# Substitution Analysis of a Minibinder Against an Archaeal PUA Domain-Containing Protein

The target was a PUA domain-containing protein from Archaea, and the binder was an 85-residue minibinder. All structures and all effects on binding were predicted in silico; none was measured.

Target sequence: MDEELRRIRAIAEYQFGNGAGLALFPDDARIVHSRNTGRIRHIYLGSTLLATFRPNDGVFTLTIAAAKRLIADISDLAYTVTVREEVAEFISKGKNVFAKHVLSAGEKIRPGDEVIILTKAEVIGVGKALLLSEEMKAFKIGVAVKTRRGAETDA

Starting binder sequence: MSRRERIRELLDELERLIDEVPSERVRERFRREWEKVRRAFEDGGDALAAARAFIVADKEERPVVASRAQPLVVVDLKLELEALQ

## 1. R62N/Q70N/D76A

The first candidate changed three binder residues. R62, in the loop before helix 4, formed a salt bridge with the target's D113. D76, on helix 4, formed another with the target's R7. Q70, near the start of helix 4, had no steady contact with the target.

In our computational screen, R62N/Q70N/D76A was predicted to weaken binding, and the starting design remained the baseline. The model did not place the new side chains reliably. Asparagine and alanine are both uncharged, so the loss of two charge pairs may have contributed, although the three substitutions were not separated.

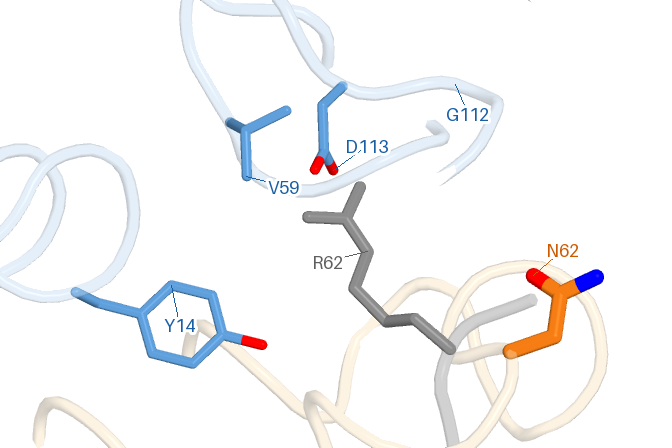
Close-up of R62N, with the old side chain in gray, the new one in orange and the target's residues, including Y14 and D113, in blue. Here and below, any dashes link polar atoms that lie close in one sampled model; the discussion ignores those that don't recur across predictions.

## 2. R62N/P71Q/L79E

R62N was now combined with two substitutions on helix 4. In the baseline, P71 packed against the target's Y14 and G58, while L79 lay against the target's R7 and A10.

Given R62N/P71Q/L79E, the binder would likely bind the target far worse, and the baseline was kept. No dependable contacts could be assigned to the new residues. A plausible reason is that two nonpolar side chains in packed positions had been replaced by polar or charged ones, but the share of each substitution is unknown.

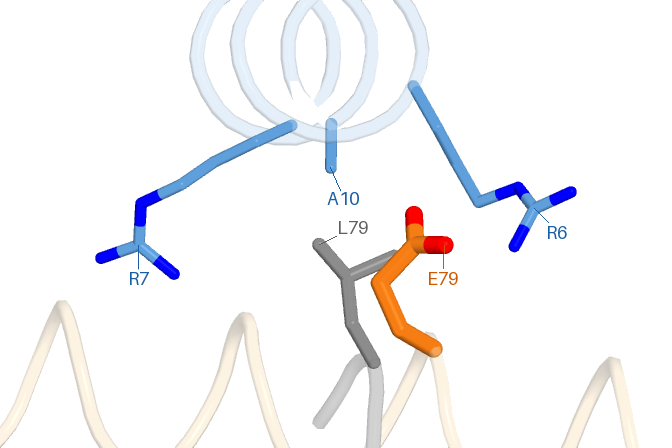
Close-up of L79E, with the target's R6, R7 and A10.

## 3. R62E/L79F

This candidate reversed the charge at R62, the partner of the target's D113, and placed a larger, aromatic residue at L79, which packed on the target's R7 and A10.

With R62E/L79F in place, predicted binding to the target was far weaker than for the baseline, which stood. The interface was not modelled with confidence. Glutamate carries the same sign of charge as D113, so repulsion there is a reasonable inference; the effect of phenylalanine cannot be judged separately.

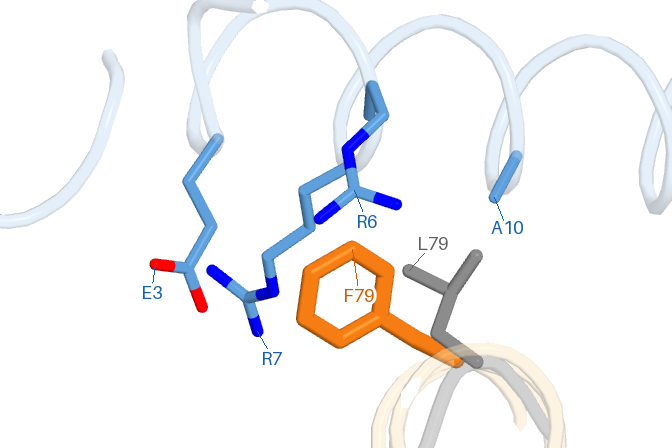
Close-up of L79F, with the target's E3, R6, R7 and A10.

## 4. E60S/D76Y/L79V

Three binder positions changed here. E60, on helix 3, made only marginal contact with the target's R110. D76 held its salt bridge with R7, and L79 packed on R7 and A10.

The predicted effect on the binder's hold on the target was neither clearly tighter nor clearly looser, and the baseline was not replaced. S60 still only grazed R110, Y76 packed on R7 and I11, and V79 packed on R6 and R7. Elsewhere, the binder's E80 formed a salt bridge with R7 and its R3 formed one with the target's E3, while R62 came near the like-charged R110. The new charge pair at R7 may have offset the loss of the one from D76.

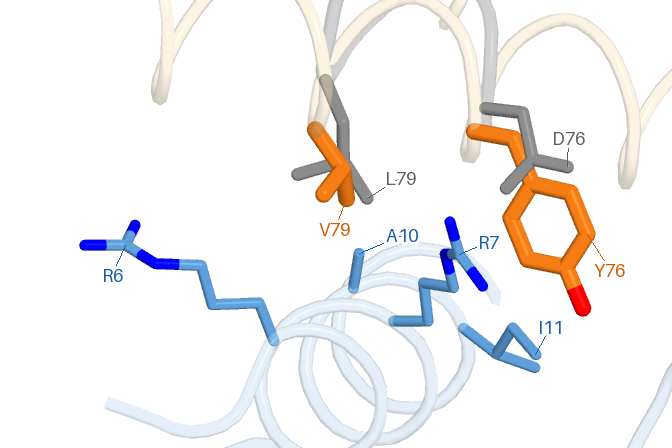
Close-up of L79V and D76Y, with the target's R6, R7, A10 and I11.

## 5. I18V/V75I

I18, on helix 1, had no steady contact with the target. V75, on helix 4, packed against the target's A10, I11 and Y14, all on one target helix.

In the I18V/V75I variant, the interaction with the target was predicted to be greatly strengthened, and this candidate became the baseline. V18 remained without steady contact, and I75 packed on the same three residues as valine had. The binder's K59 also gained a hydrogen bond to the backbone of the target's Q15. The larger nonpolar side chain of isoleucine may have filled this surface better, though I18V was not tested apart from it.

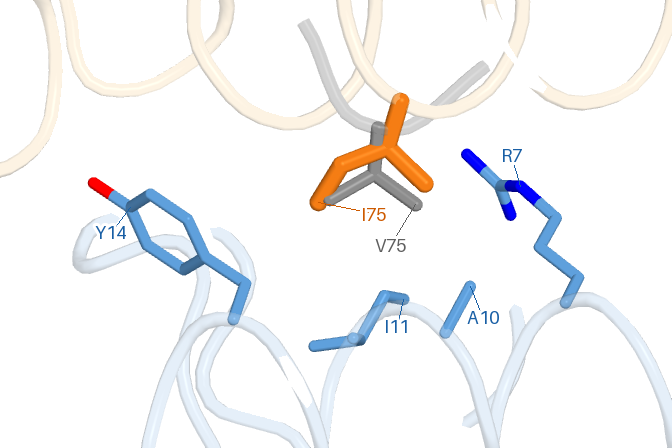
Close-up of V75I, with the target's R7, A10, I11 and Y14.

## 6. R62N/I75Y

The newly adopted I75 was replaced by tyrosine, together with R62N. In the baseline, I75 packed on A10, I11 and Y14, and R62 paired with D113.

For the R62N/I75Y variant, binding to the target probably deteriorated sharply, and the baseline was retained. Neither new residue had a trustworthy placement. Tyrosine is bulkier and more polar than isoleucine and may have suited this nonpolar contact poorly, but the simultaneous loss of charge at position 62 leaves the cause open.

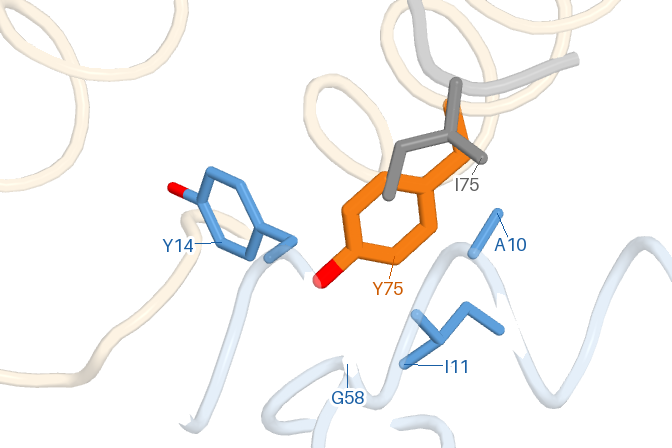
Close-up of I75Y, with the target's A10, I11, Y14 and G58.

## 7. D58V/K59F/R62W

This candidate replaced three charged binder residues with nonpolar or aromatic ones. On helix 3, D58 hydrogen-bonded to the target's Y14. K59 packed on Y14 and hydrogen-bonded to the backbones of Y14 and Q15 and to Y79. R62 formed its salt bridge with D113.

In our computational screen, D58V/K59F/R62W was predicted to weaken binding severely, and the baseline was unchanged. No reliable new contacts emerged. Valine and phenylalanine cannot supply side-chain hydrogen bonds, and none of the three replacements carries a charge, which may explain much of the loss.

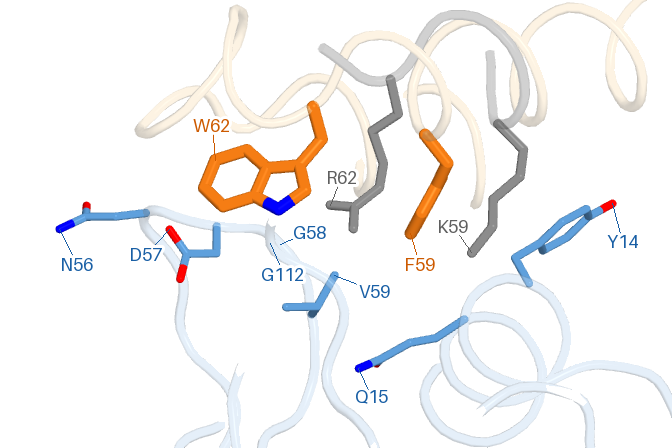
Close-up of R62W and K59F, with target residues including Y14, Q15, N56 and D57.

## 8. K59S/R62E

Two of the same positions were altered again. K59 contributed its hydrogen bonds to Y14, Q15 and Y79, and R62 its salt bridge to D113.

Given K59S/R62E, the binder would likely bind the target far worse, and the baseline was kept. The model again gave no firm position for either new side chain. Serine is polar but much shorter than lysine, and glutamate would face D113 with a like charge; both could have contributed.

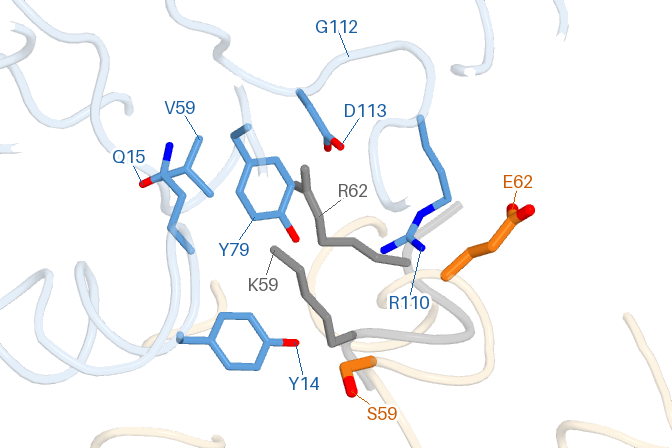
Close-up of K59S and R62E, with target residues including Y14, Q15, Y79 and D113.

## 9. R68Y/L72M

R68, in the loop before helix 4, packed on the target's D57. L72, on helix 4, packed on the target's I11, F53 and G58.

With R68Y/L72M in place, predicted binding to the target was far weaker than for the baseline, which remained in use. Y68 had no steady contact, and M72 kept only F53. The salt bridge between R62 and D113 was also lost, although R62 itself had not been changed. The reduced packing and the missing charge pair are both consistent with the result, but neither can be singled out.

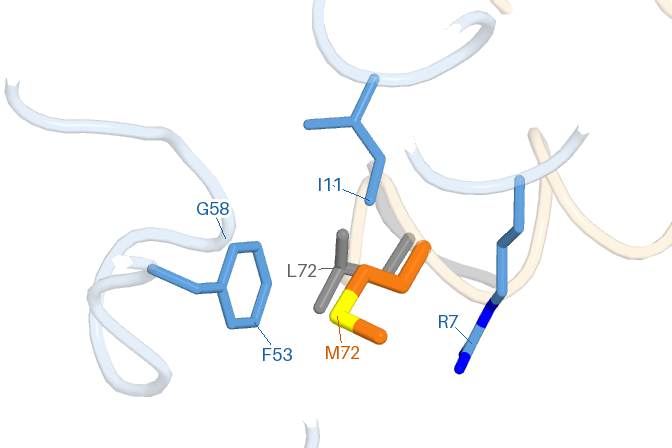
Close-up of L72M, with the target's R7, I11, F53 and G58.

## 10. K59A/R62D

Here K59, with its hydrogen bonds to Y14, Q15 and Y79, became alanine, and R62, the partner of D113, became aspartate.

The predicted effect on the binder's hold on the target was much looser, and the baseline was not replaced. The new interface could not be modelled with confidence. Alanine offers no side-chain hydrogen bond, and aspartate repeats the charge of D113, so the pair probably removed favorable polar contacts and added repulsion.

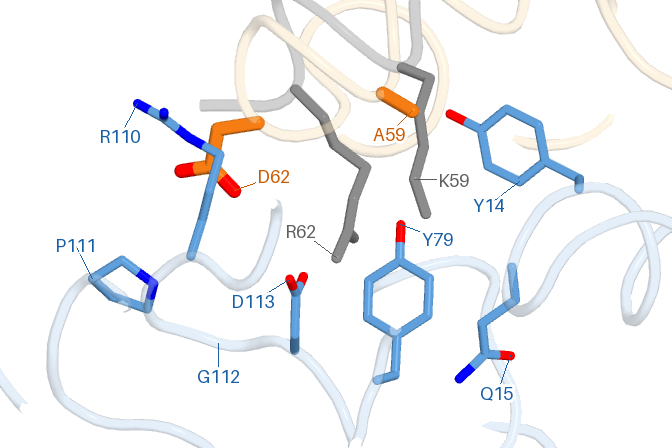
Close-up of R62D and K59A, with target residues including Y14, Q15, Y79 and D113.

## 11. D58S/R68P

D58, on helix 3, hydrogen-bonded to the target's Y14, and R68 packed on D57 in a target loop.

In the D58S/R68P variant, the interaction with the target was predicted to be strengthened, and this candidate became the baseline. S58 made only slight contact with Y14, whereas P68 packed on both N56 and D57. R62 gained a hydrogen bond to the backbone of the target's K108, while L72 no longer packed on G58. The wider loop contact may have outweighed the lost hydrogen bond, though the two substitutions were not separated.

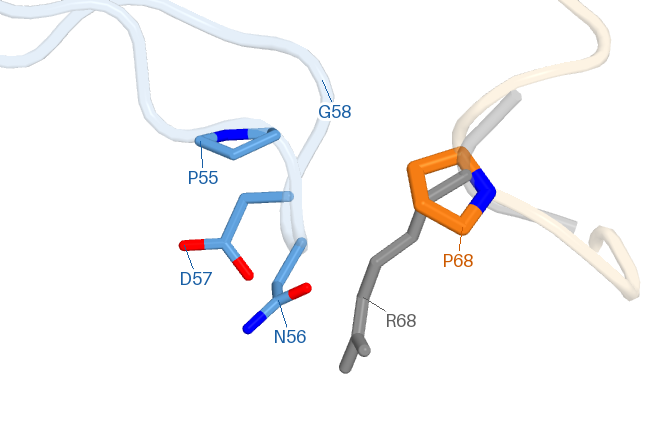
Close-up of R68P, with the target's P55, N56, D57 and G58.

## 12. K59N/I75V/D76Q

K59 retained its hydrogen bonds to Y14, Q15 and Y79. I75 packed on A10, I11 and Y14, and D76 both packed on R7 and formed a salt bridge with it.

For the K59N/I75V/D76Q variant, binding to the target probably deteriorated sharply, and the baseline stood. N59 kept its packing on Y14 and the hydrogen bond to that residue's backbone, but lost Q15 and Y79. V75 touched only A10, and Q76 replaced the salt bridge with a hydrogen bond. All three positions lost contacts, so the decline cannot be assigned to one.

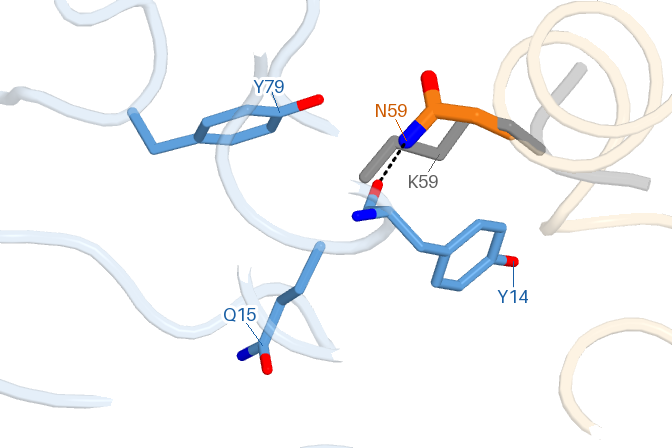
Close-up of K59N, with the target's Y14, Q15 and Y79.

## 13. K59N/P68E

K59N was tested again, this time with a change at P68, the proline packed on the target's N56 and D57.

In our computational screen, K59N/P68E was predicted to weaken binding, and the baseline was retained. N59 again held only Y14, and E68 kept its contact with N56 but not with D57. Asparagine is shorter than lysine, which may explain the lost partners, while glutamate would be expected to avoid the like-charged D57.

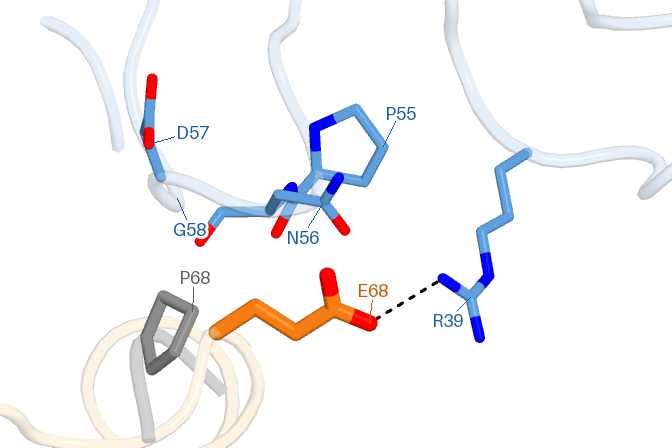
Close-up of P68E, with target residues including R39, N56 and D57.

## 14. S58D/L72F

This candidate restored the original aspartate at position 58, where serine had only slight contact with Y14. It also enlarged L72, which packed on I11 and F53.

Given S58D/L72F, the binder would likely bind the target far worse, and the baseline was kept. D58 regained its hydrogen bond to Y14, and F72 packed on I11, F53 and G58. However, the hydrogen bond from R62 to the backbone of K108 was lost, as was the one from the backbone of E60 to R110. The bulkier aromatic ring may have disturbed the neighboring contacts, but the restored aspartate cannot be excluded as a cause.

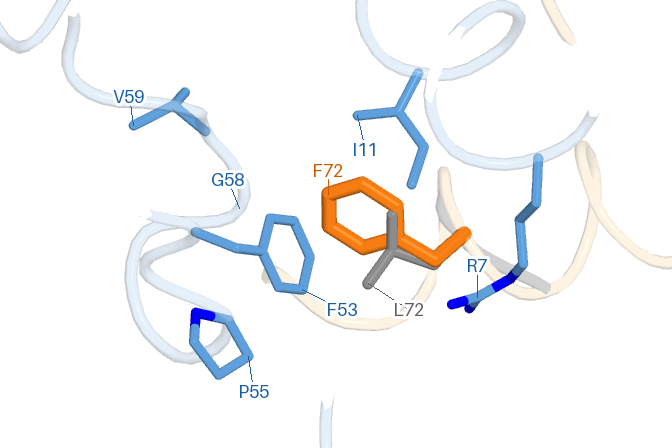
Close-up of L72F, with target residues including I11, F53 and G58.

## 15. E9A/P63G/K78M

E9, on helix 1, had no steady contact with the target. P63, in the loop after helix 3, had slight contact with R110, and K78, on helix 4, had slight contact with A10.

With E9A/P63G/K78M in place, predicted binding to the target was stronger than for the baseline, and this candidate took its place. A9 still had no steady contact, G63 lost the one to R110, and M78 touched A10 as lightly as before. The contacts do not explain the improvement.

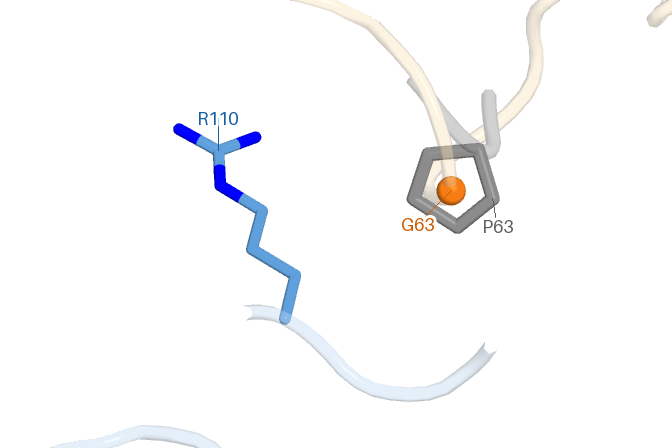
Close-up of P63G, with the target's R110.

## 16. I55V/A69D

I55, on helix 3, packed on the target's Y14. A69, at the start of helix 4, had no steady contact.

The predicted effect on the binder's hold on the target was much looser, and the baseline was unchanged. V55 only skimmed Y14, and D69 found no steady partner. K59, though not substituted, lost its hydrogen bonds to the backbones of Y14 and Q15 and to Y79. The smaller valine may have weakened the support around Y14, but A69D could also have contributed.

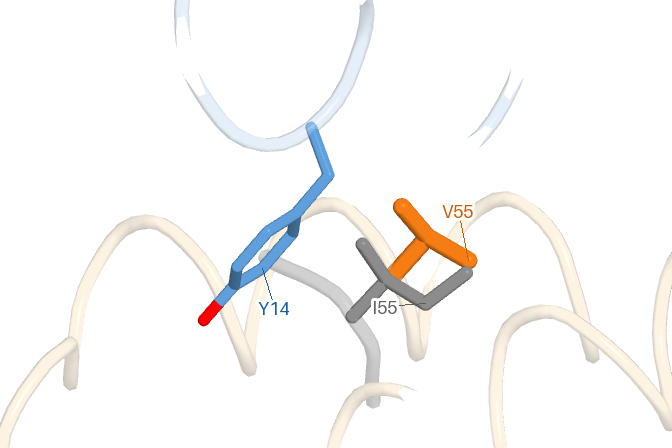
Close-up of I55V, with the target's Y14.

## 17. K59Y/P68A/M78Y

K59 was replaced by an aromatic residue that can still form hydrogen bonds. P68, packed on N56 and D57, became alanine, and M78, in slight contact with A10, became tyrosine.

In the K59Y/P68A/M78Y variant, the interaction with the target was predicted to be greatly weakened, and the baseline was kept. Y59 packed on Y14 and Y79 and kept a hydrogen bond to Y79, but lost those to the backbones of Y14 and Q15. A68 retained only D57, and Y78 had no steady contact. Tyrosine lacks lysine's positive charge, which may have mattered, although all three positions changed.

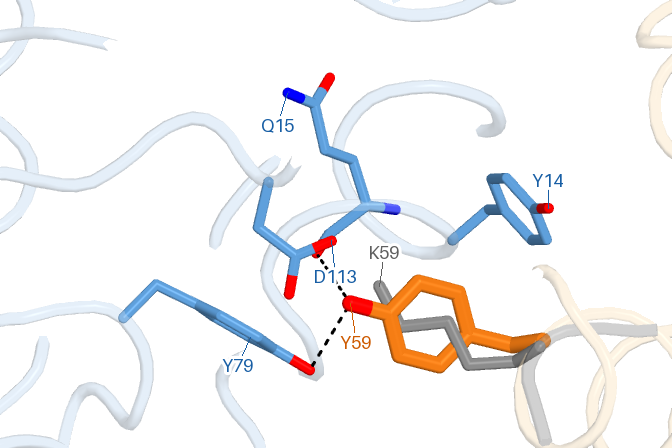
Close-up of K59Y, with the target's Y14, Q15, Y79 and D113.

## 18. K59E/E60D

The charge at K59 was reversed, and its neighbor E60, whose backbone hydrogen-bonded to R110, was shortened to aspartate.

For the K59E/E60D variant, binding to the target probably deteriorated, and the baseline remained. E59 had only faint contact with Y14 and Y79, and none of lysine's hydrogen bonds persisted. D60 kept its backbone hydrogen bond to R110. The lost contacts at position 59 are the likelier cause, though E60D was not tested alone.

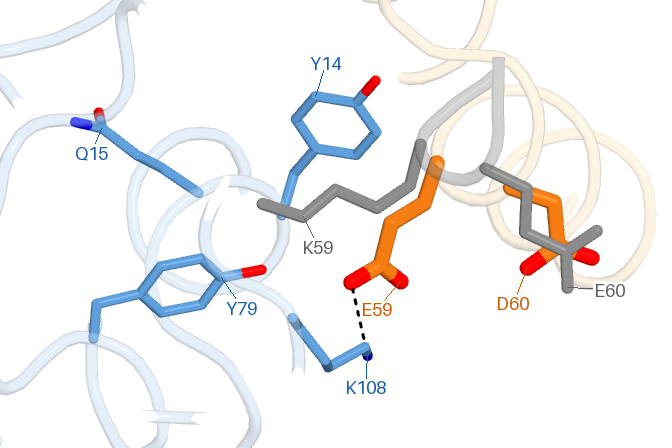
Close-up of K59E and E60D, with the target's Y14, Q15, Y79 and K108.

## 19. E20A/A69D

Neither E20, on helix 1, nor A69, on helix 4, had steady contact with the target in the baseline.

In our computational screen, E20A/A69D was predicted to weaken binding severely, and the baseline was not replaced. D69 formed a salt bridge with the target's R39, and the whole pose shifted. P68 then packed on R39 and P55, and R62 on D57. In exchange, hydrogen bonds were lost from K59 to the backbone of Y14, from R62 to the backbone of K108, and from the backbone of E60 to R110. The new charge pair may have drawn the binder away from its earlier contacts.

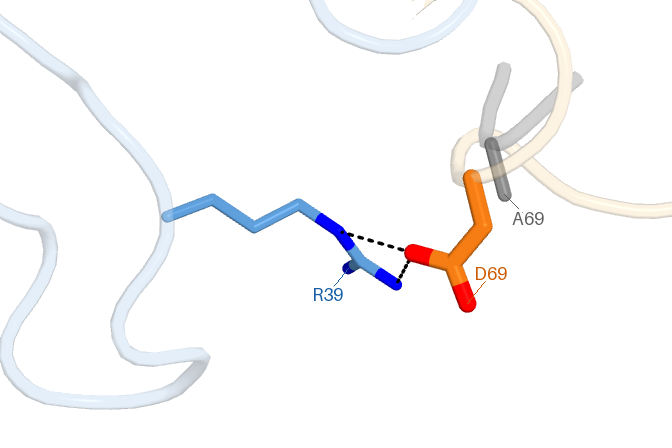
Close-up of A69D, with the old binder laid onto the new pose and the target's R39 shown.

## The final design

The best design overall was the E9A/P63G/K78M candidate, which also carried I18V, V75I, D58S and R68P. It was predicted to bind far better than the starting design.

Final binder sequence: MSRRERIRALLDELERLVDEVPSERVRERFRREWEKVRRAFEDGGDALAAARAFIVASKEERGVVASPAQPLVVIDLMLELEALQ

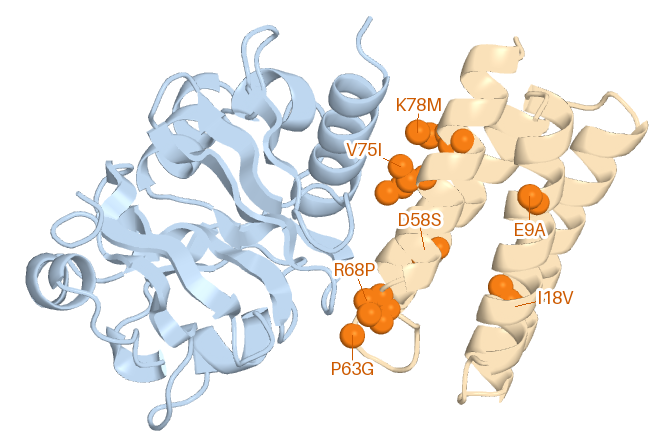
The whole final complex, with the target in pale blue, the binder in pale orange and the side chains that differ from the start as orange spheres.

## What this target wants from a binder

The predictions favor a nonpolar surface on helices 3 and 4, flanked by well-placed charges. I55, P71, L72, I75 and L79 covered the target's Y14, I11, F53, A10 and R7. Isoleucine appeared to suit position 75 better than valine or tyrosine, and leucine at 72 better than methionine or phenylalanine, although every comparison included another substitution. Valine at 79 was tolerated in one neutral combination.

Lysine at 59 and arginine at 62 are the polar positions most worth keeping. Every candidate that altered either was predicted to bind worse, whether the replacement was small, aromatic or acidic, but neither was ever changed alone. D76 is best regarded as useful rather than essential, since tyrosine there accompanied an unchanged prediction.

Proline at 68 appeared to suit the N56 and D57 loop, and serine at 58 was accepted alongside it. The predictions advise against acidic residues facing D113 or D57, and against aspartate at 69, which was present in two much weaker candidates. The contribution of the substitutions at 9, 18, 63 and 78 remains unexplained by contacts.